# Designing a minibinder against carboxymethylenebutenolidase

Target, carboxymethylenebutenolidase from Alphaproteobacteria: MGQMIKLTAADGVTIGAYKAEPDGAPRGAIVLLQEIFGVNAHIRRVADRFAGDGYLVVAPALFDRVEPDVELGYDAEAFPAAVALVQRVDHAKTPLDVAAAVTAASEGGKVAVVGYCWGGSLAYDAACSAAGVTAAVGYYGGNIAKSLDRTPKVPLILHFGEHDDHIPLRDVDAIRAVLPDVPIYTYDAGHGFNCDARAAFDEPSAAKALERTLAFLSETVG

Starting binder: QSPSEELYQAVRRVLRSLEEFMDFEQERNELTPDQDRAAEAAHRDIKSLYDYNKRNRNLSPDELRRNREEFDRILARIYDIMKPFV

In silico complex, binder last:
Amino acid sequence: MGQMIKLTAADGVTIGAYKAEPDGAPRGAIVLLQEIFGVNAHIRRVADRFAGDGYLVVAPALFDRVEPDVELGYDAEAFPAAVALVQRVDHAKTPLDVAAAVTAASEGGKVAVVGYCWGGSLAYDAACSAAGVTAAVGYYGGNIAKSLDRTPKVPLILHFGEHDDHIPLRDVDAIRAVLPDVPIYTYDAGHGFNCDARAAFDEPSAAKALERTLAFLSETVG
Amino acid sequence: QSPSEELYQAVRRVLRSLEEFMDFEQERNELTPDQDRAAEAAHRDIKSLYDYNKRNRNLSPDELRRNREEFDRILARIYDIMKPFV
């Protein structure tokens, strides 16, 4: 089980983060980037699982600049609320919060950024800026295909669903065309296939993506 | 809270969320004419459901079922409207 901590961004703003520590010395560190539903029970479970794998994990609460303590579930009314929240985010400030999380995570060793949905797109951004980041993993990042004017400076892998109603396969094809050296894996699954709290959860796809993610992390951050 | 009150509060939250979305996207002129029409229609329908459930906090089981079904239909439309923006 982890605990909530405070991070102070470079502009002086304080946000929360969920920190999960491994037993013993960390093998490396992960900044874990949320979907559009906050650092909710699902994101905390993912953080705890990676801590169980030996990583120090920091999951910054990226909605805290807008509204503190956002934790949305996955019922039908949560989606409109999540969209309204993410629109209120000043996206020019989000990198400051991610950077604060990277600094906090660095006590665990080399830092990877791992993100889901919105966080998957932010993981791509972190791979391109590479400020204190050794590696990145993006799951179903919907904005990546629109961000290809920037390219990764560190190792990156990406996971997508073949039936993702937010991310058409032509976007995945465009990413492959621009980034031939980035491993891109696709699965017979939809958007959010890794989230075991959603109807879209696909256990075989989630398990395979995790296997690939853990192998990648072992080769990059420890 | 009773099931009728829970429904009223859920409808209220969705109405608020849709209005925030529309205010933001309309101010930025980011909706196509078709998207704008769909959003305005969904807003009209969810607002009507909100007004009804605000006045009627103690629905019969049949009324509650019908209002929940209407809410779910409007929610599905709102999902389709918002999905391209995330």
């Amino acid at each position: 089980m982890g605990q909530m901590i405070k991070l102070t961004a470079a502009d002086g703003v304080t946000i929360g983060a969920y920190k999960a520590e491994p037993d013993g010395a960390p093998r490396g560190a992960i900044v874990l980037l949320q979907e559009i539903f906050g650092v909710n029970a699902h994101i905390r479970r993912v953080a705890d699982r990676f801590a169980g794998d030996g990583y120090l994990v920091v999951a910054p609460a990226l909605f805290d600049r807008v509204e503190p303590d956002v934790e949305l579930g996955y019922d039908a009314e949560a989606f409109p609320a999540a969209v309204a929240l993410v629109q209120r985010v000043d996206h020019a400030k989000t990198p400051l919060d991610v950077a604060a999380a990277v600094t906090a995570a660095s006590e665990g060793g080399k830092v990877a950024v791992v993100g889901y949905c919105w966080g998957g797109s932010l993981a791509y951004d972190a791979a391109c800026s590479a400020a204190g980041v050794t590696a990145a993993v993006g799951y179903y990042g919907g904005n990546i295909a629109k961000s290809l004017d920037r390219t990764p400076k560190v190792p990156l892998i990406l996971h997508f669903g073949e039936h993702d109603d937010h991310i058409p396969l032509r976007d995945v094809d465009a990413i492959r065309a621009v980034l031939p050296d980035v491993p891109i894996y696709t699965y017979d699954a939809g958007h959010g296939f890794n989230c075991d709290a959603r109807a879209a959860f696909d256990e075989p796809s989630a398990a395979k993506a995790l296997e690939r993610t853990l192998a990648f992390l072992s080769e990059t951050v420890g | 809270q009773s099931p009728s009150e829970e429904l009223y509060q859920a409808v209220r939250r969705v109405l608020r969320s849709l209005e925030e979305f529309m205010d933001f996207e309309q101010e930025r002129n980011e909706l196509t004419p078709d998207q704008d029409r769909a959003a305005e229609a969904a807003h009209r329908d969810i607002k009507s459901l909100y007004d009804y459930n605000k006045r009627n906090r103690n629905l019969s089981p049949d009324e509650l079922r019908r209002n929940r079904e209407e809410f779910d239909r409007i929610l599905a439309r709102i999902y389709d409207i918002m999905k391209p923006f995330v």

All structures here are computed rather than measured, so every effect on binding is a prediction.

## Helix 1 near target V83 and Q87

Problem 1. How does a binder with F21→R and E25→R fare against the baseline, the best design so far, which here is the starting sequence?

Solution. It is predicted to fare far worse. Binder F21 originally rests against target V83 and Q87, and binder E25 hydrogen-bonds to that glutamine. With both arginines, the binder cannot be placed reliably. A charge may suit the nonpolar valine poorly, but this step cannot separate the mutations. Neither is kept.

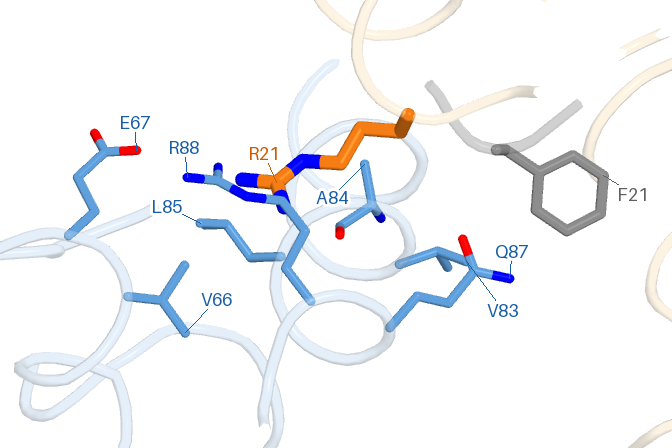
Binder F21→R overlaid on the earlier pose, with the old side chain gray, the new one orange and target residues, including V83, A84 and Q87, blue. These views use one predicted model apiece and draw its polar contacts as dashes; the text goes by what most predictions agree on, which may be fewer bonds.

## Helix 3 near target P80

Problem 2. Is M82→S expected to enhance affinity, reduce it or leave it unchanged?

Solution. It is expected to reduce affinity sharply. Binder M82 lies against target P80 and V83, whereas the serine variant finds no convincing binding position. A short polar side chain probably cannot cover this hydrophobic patch. Methionine stays.

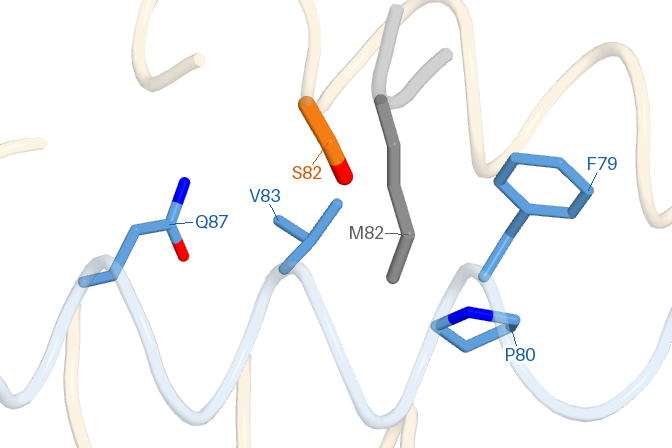
Binder M82→S with target F79, P80, V83 and Q87.

Problem 3. Does I78→T reduce binding?

Solution. Yes, predicted binding falls. Both isoleucine and threonine touch target P80, so no lost contact explains the result. The smaller, more polar threonine may simply be a poorer partner for the proline ring. The baseline stands.

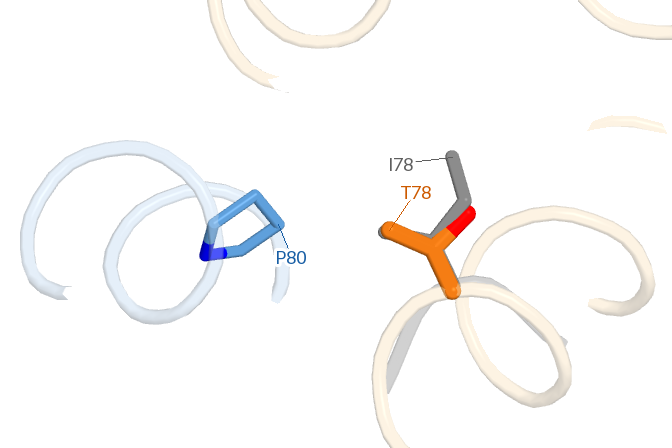
Binder I78→T with target P80.

## Helix 1 along target P80 to Q87

Problem 4. Were the binder to carry S17→Y, how would it fare?

Solution. Likely better than the baseline. Binder S17 meets only target P80, while tyrosine also reaches A81 and A84. Its broad ring plausibly covers more of the surface these small nonpolar residues form. Elsewhere, binder K83 gains contact with target F79, and binder I78 loses contact with target P80. S17→Y is carried forward.

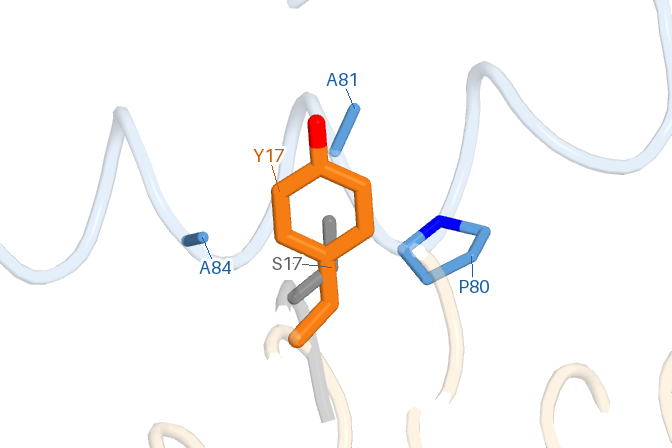
Binder S17→Y with target P80, A81 and A84.

Problem 5. How does E25→R alone compare with the new baseline?

Solution. It is predicted to fare better and is kept. Arginine hydrogen-bonds to target Q87 just as glutamate does, so the contacts leave the gain unexplained, although reach or charge may contribute. This points to F21→R as the likely liability in step 1, with the caution that the baseline now includes Y17.

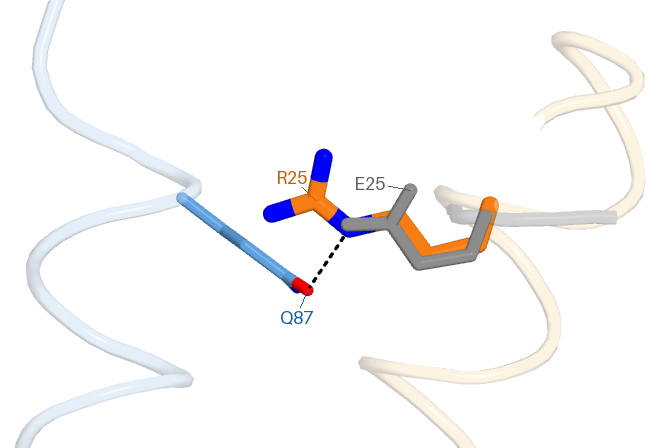
Binder E25→R with target Q87.

## Helix 3 and the target loop

Problem 6. Which category fits K83→L: affinity-enhancing, affinity-reducing or affinity-neutral?

Solution. Affinity-reducing, by prediction. Binder K83 touches target D165 and H166 and forms a salt bridge with the aspartate. Leucine still touches both but cannot pair charges, and binder Y79 loses its hydrogen bond to target H166. These polar losses probably account for the decline. Lysine stays.

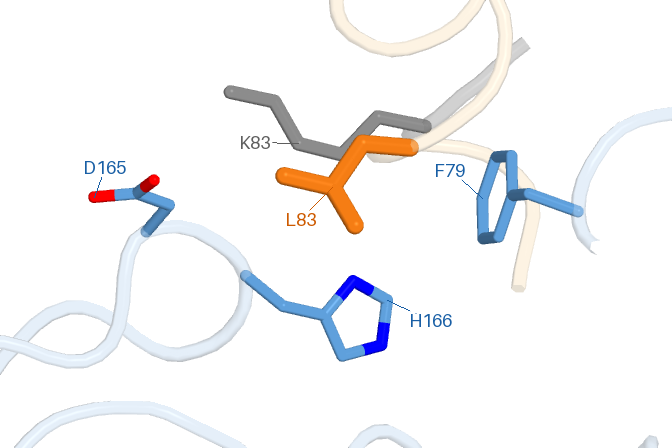
Binder K83→L with target F79, D165 and H166.

## Around target Q87 and E77

Problem 7. Do F24→Y and A41→S together reduce binding?

Solution. No, modelled binding holds about level. On binder helix 1, either aromatic ring at position 24 leans on target Q87, suggesting room for the added hydroxyl. Binder position 41, on helix 2, makes no lasting target contact with either side chain. Neither mutation is adopted.

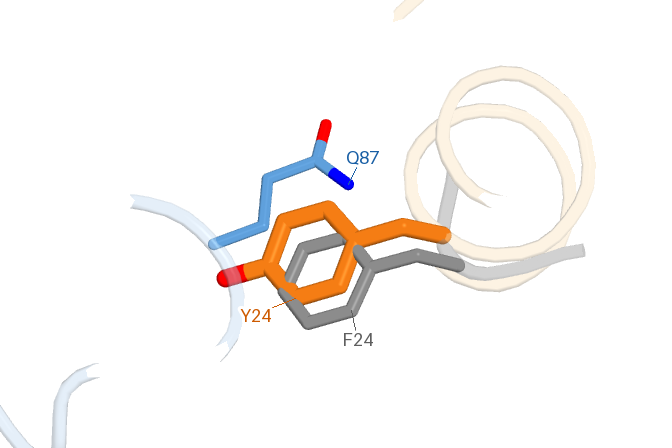
Binder F24→Y with target Q87.

Problem 8. If the binder carried A10→K, how would it fare?

Solution. Likely on par with the baseline. Binder A10, on helix 1, only grazes target E77, while lysine makes fuller contact. Despite the opposite charges, no salt bridge appears, and the added contact brings no evident benefit. Alanine stays.

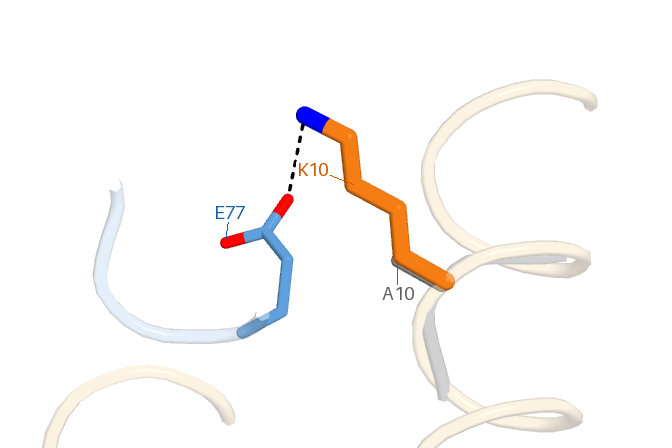
Binder A10→K with target E77.

Problem 9. How does F71→R compare with the baseline?

Solution. It is predicted to fare about equally. Binder F71, on helix 3, just brushes target E77, and arginine makes no persistent target contact. There seems to be little to lose here, and the nearby acid does not guarantee a charge pair. The mutation is dropped.

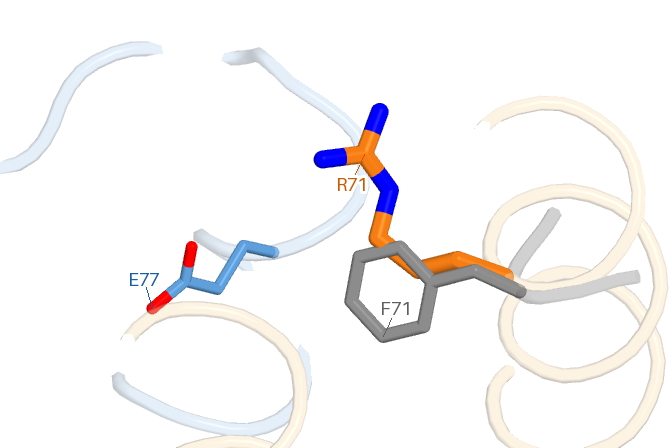
Binder F71→R with target E77.

Problem 10. How would you categorise F21→M: enhancing, reducing or neutral for affinity?

Solution. Strongly reducing, as computed. In this baseline, binder F21 sits against target V83. Methionine gives up that contact and only skims target Q87, while binder V86 also loses contact with target V83. Hydrophobicity alone appears insufficient, and the rigid ring may support the surrounding packing. Phenylalanine stays.

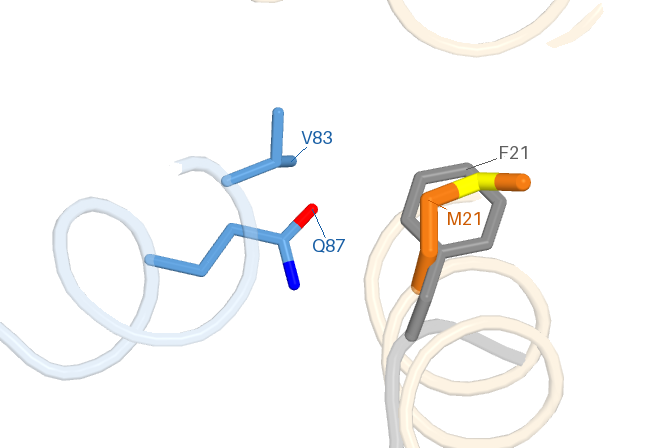
Binder F21→M with target V83 and Q87.

Problem 11. Does combining F24→Q with R25→Q reduce binding?

Solution. Yes, binding is predicted to weaken. Binder F24 presses against target Q87 and binder R25 hydrogen-bonds to it, whereas both new glutamines hardly reach it. A looser hold on that residue is a plausible cause, though neither mutation can be blamed individually. Both are discarded.

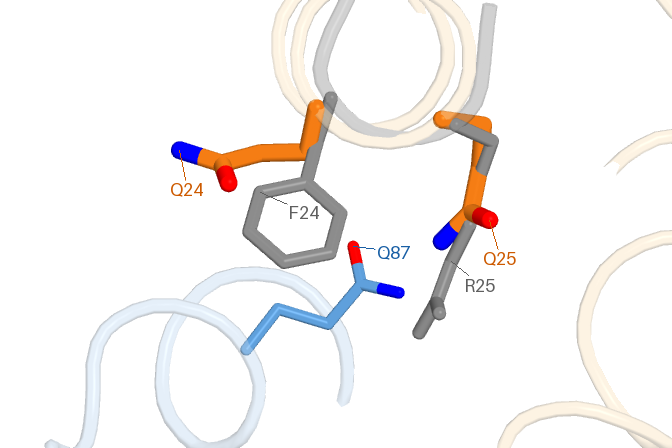
Binder F24→Q and R25→Q with target Q87.

Problem 12. Were R68→H introduced, how would the binder fare?

Solution. Likely much the same as the baseline. Neither arginine nor histidine at this helix 3 position engages the target consistently, which fits the neutral result. Arginine stays.

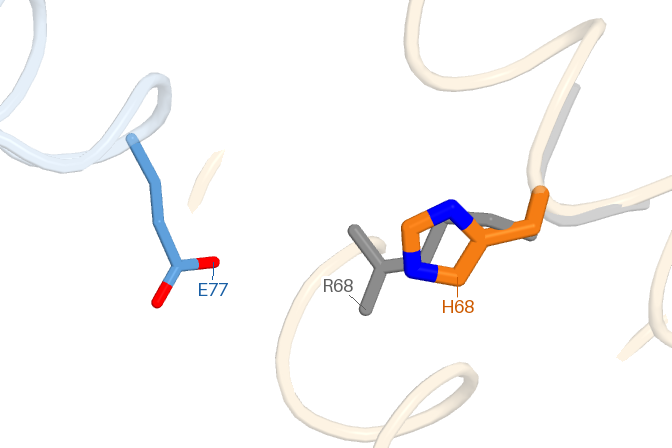
Binder R68→H with target E77.

Problem 13. How does the F21→Q variant fare beside the baseline?

Solution. It is predicted to fare far worse. The binder ring that meets target V83 gives way to a polar amide, and no dependable bound arrangement emerges. Taken with the methionine and arginine variants, this suggests that position 21 needs both the shape and the nonpolar character of phenylalanine. The baseline is unchanged.

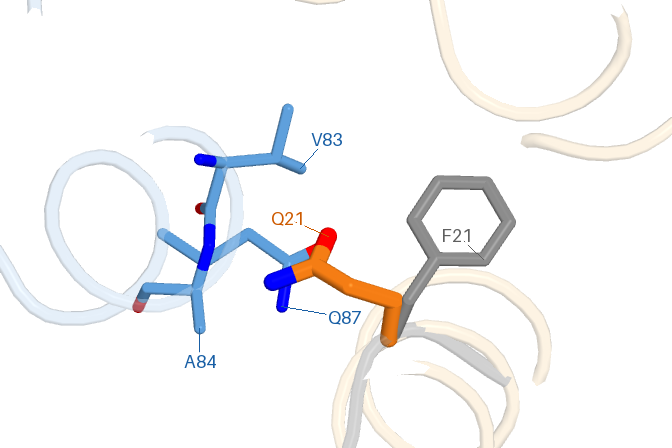
Binder F21→Q overlaid on the earlier pose, with target V83, A84 and Q87.

## The target loop at D165 and H166

Problem 14. Is K83→M affinity-enhancing, affinity-reducing or affinity-neutral?

Solution. It is modelled as affinity-reducing. Methionine contacts target F79 and H166, but lysine's salt bridge to target D165 disappears, as does the hydrogen bond from binder Y79 to that aspartate. As with leucine, nonpolar contact apparently cannot replace the charge. Lysine is retained.

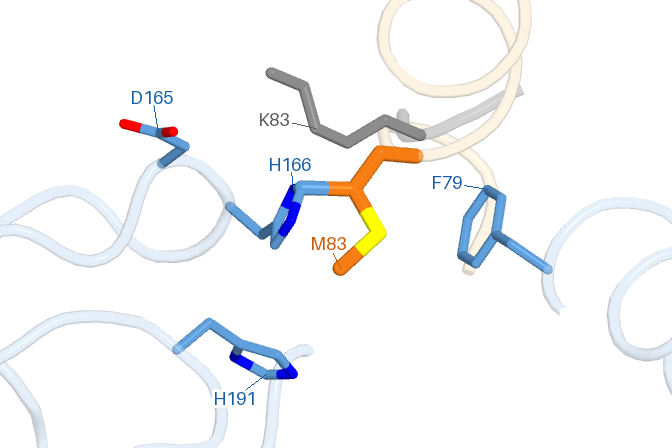
Binder K83→M with target F79, D165, H166 and H191.

## Helix 2, behind the interface

Problem 15. Do D36→E and I46→L together reduce binding?

Solution. No, predicted binding increases, and both are kept. Neither binder position has sustained contact with the target before or after, but binder V14, on helix 1, gains contact with target P80. A subtle shift among the helices could be responsible. The contacts do not establish a mechanism, and neither mutation can take sole credit.

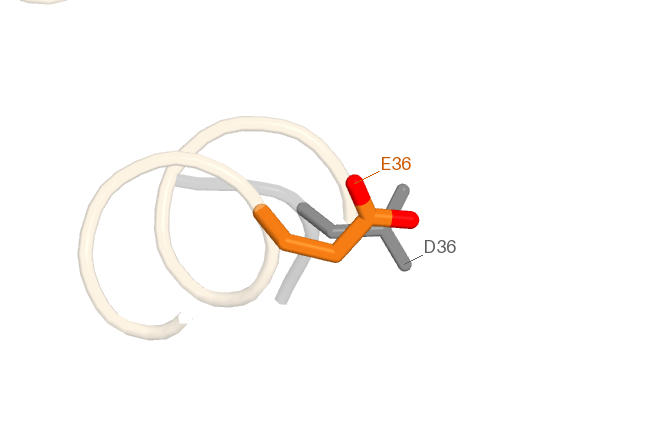
Binder D36→E, with no target residue near enough to draw.

## The whole interface

The best design carries S17→Y, E25→R, D36→E and I46→L. It is predicted to bind far better than the starting binder, and its interface is modelled with confidence.

Final binder: QSPSEELYQAVRRVLRYLEEFMDFRQERNELTPDQERAAEAAHRDLKSLYDYNKRNRNLSPDELRRNREEFDRILARIYDIMKPFV

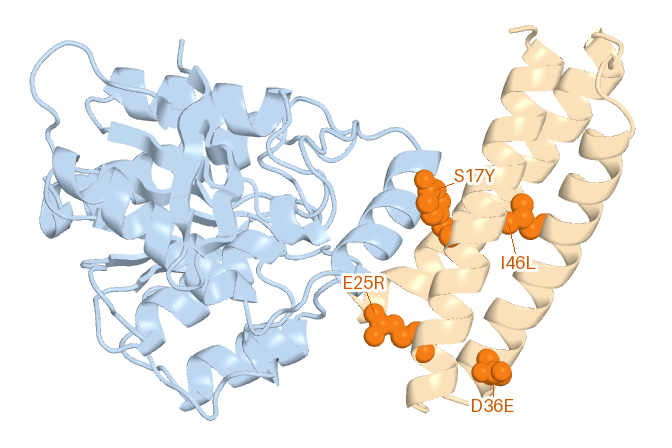
The final complex, with the target pale blue, the binder pale orange and side chains that differ from the start as orange spheres.

The predictions favor broad nonpolar coverage of the target helix around P80, V83 and A84. On the binder, that means tyrosine at 17, methionine at 82, isoleucine over threonine at 78 and phenylalanine at 21. The last two are not among the final design's steady contacts, so their role may be partly structural.

Around this patch, they favor specific partners: an aromatic ring at binder position 24 and arginine at 25 for target Q87, and lysine at 83 for target D165. Binder Y79 hydrogen-bonds to target D165 and H166, and binder R13 forms a salt bridge with target E77, though no step tests either position. Away from the target, binder E36 and L46 are favored as a pair.

The predictions argue against replacing the binder's ring at 21, putting small polar residues at 78 or 82, removing the charge at 83, or placing glutamines at both 24 and 25. Extra positive charge at binder position 10 or 71 offers no expected advantage.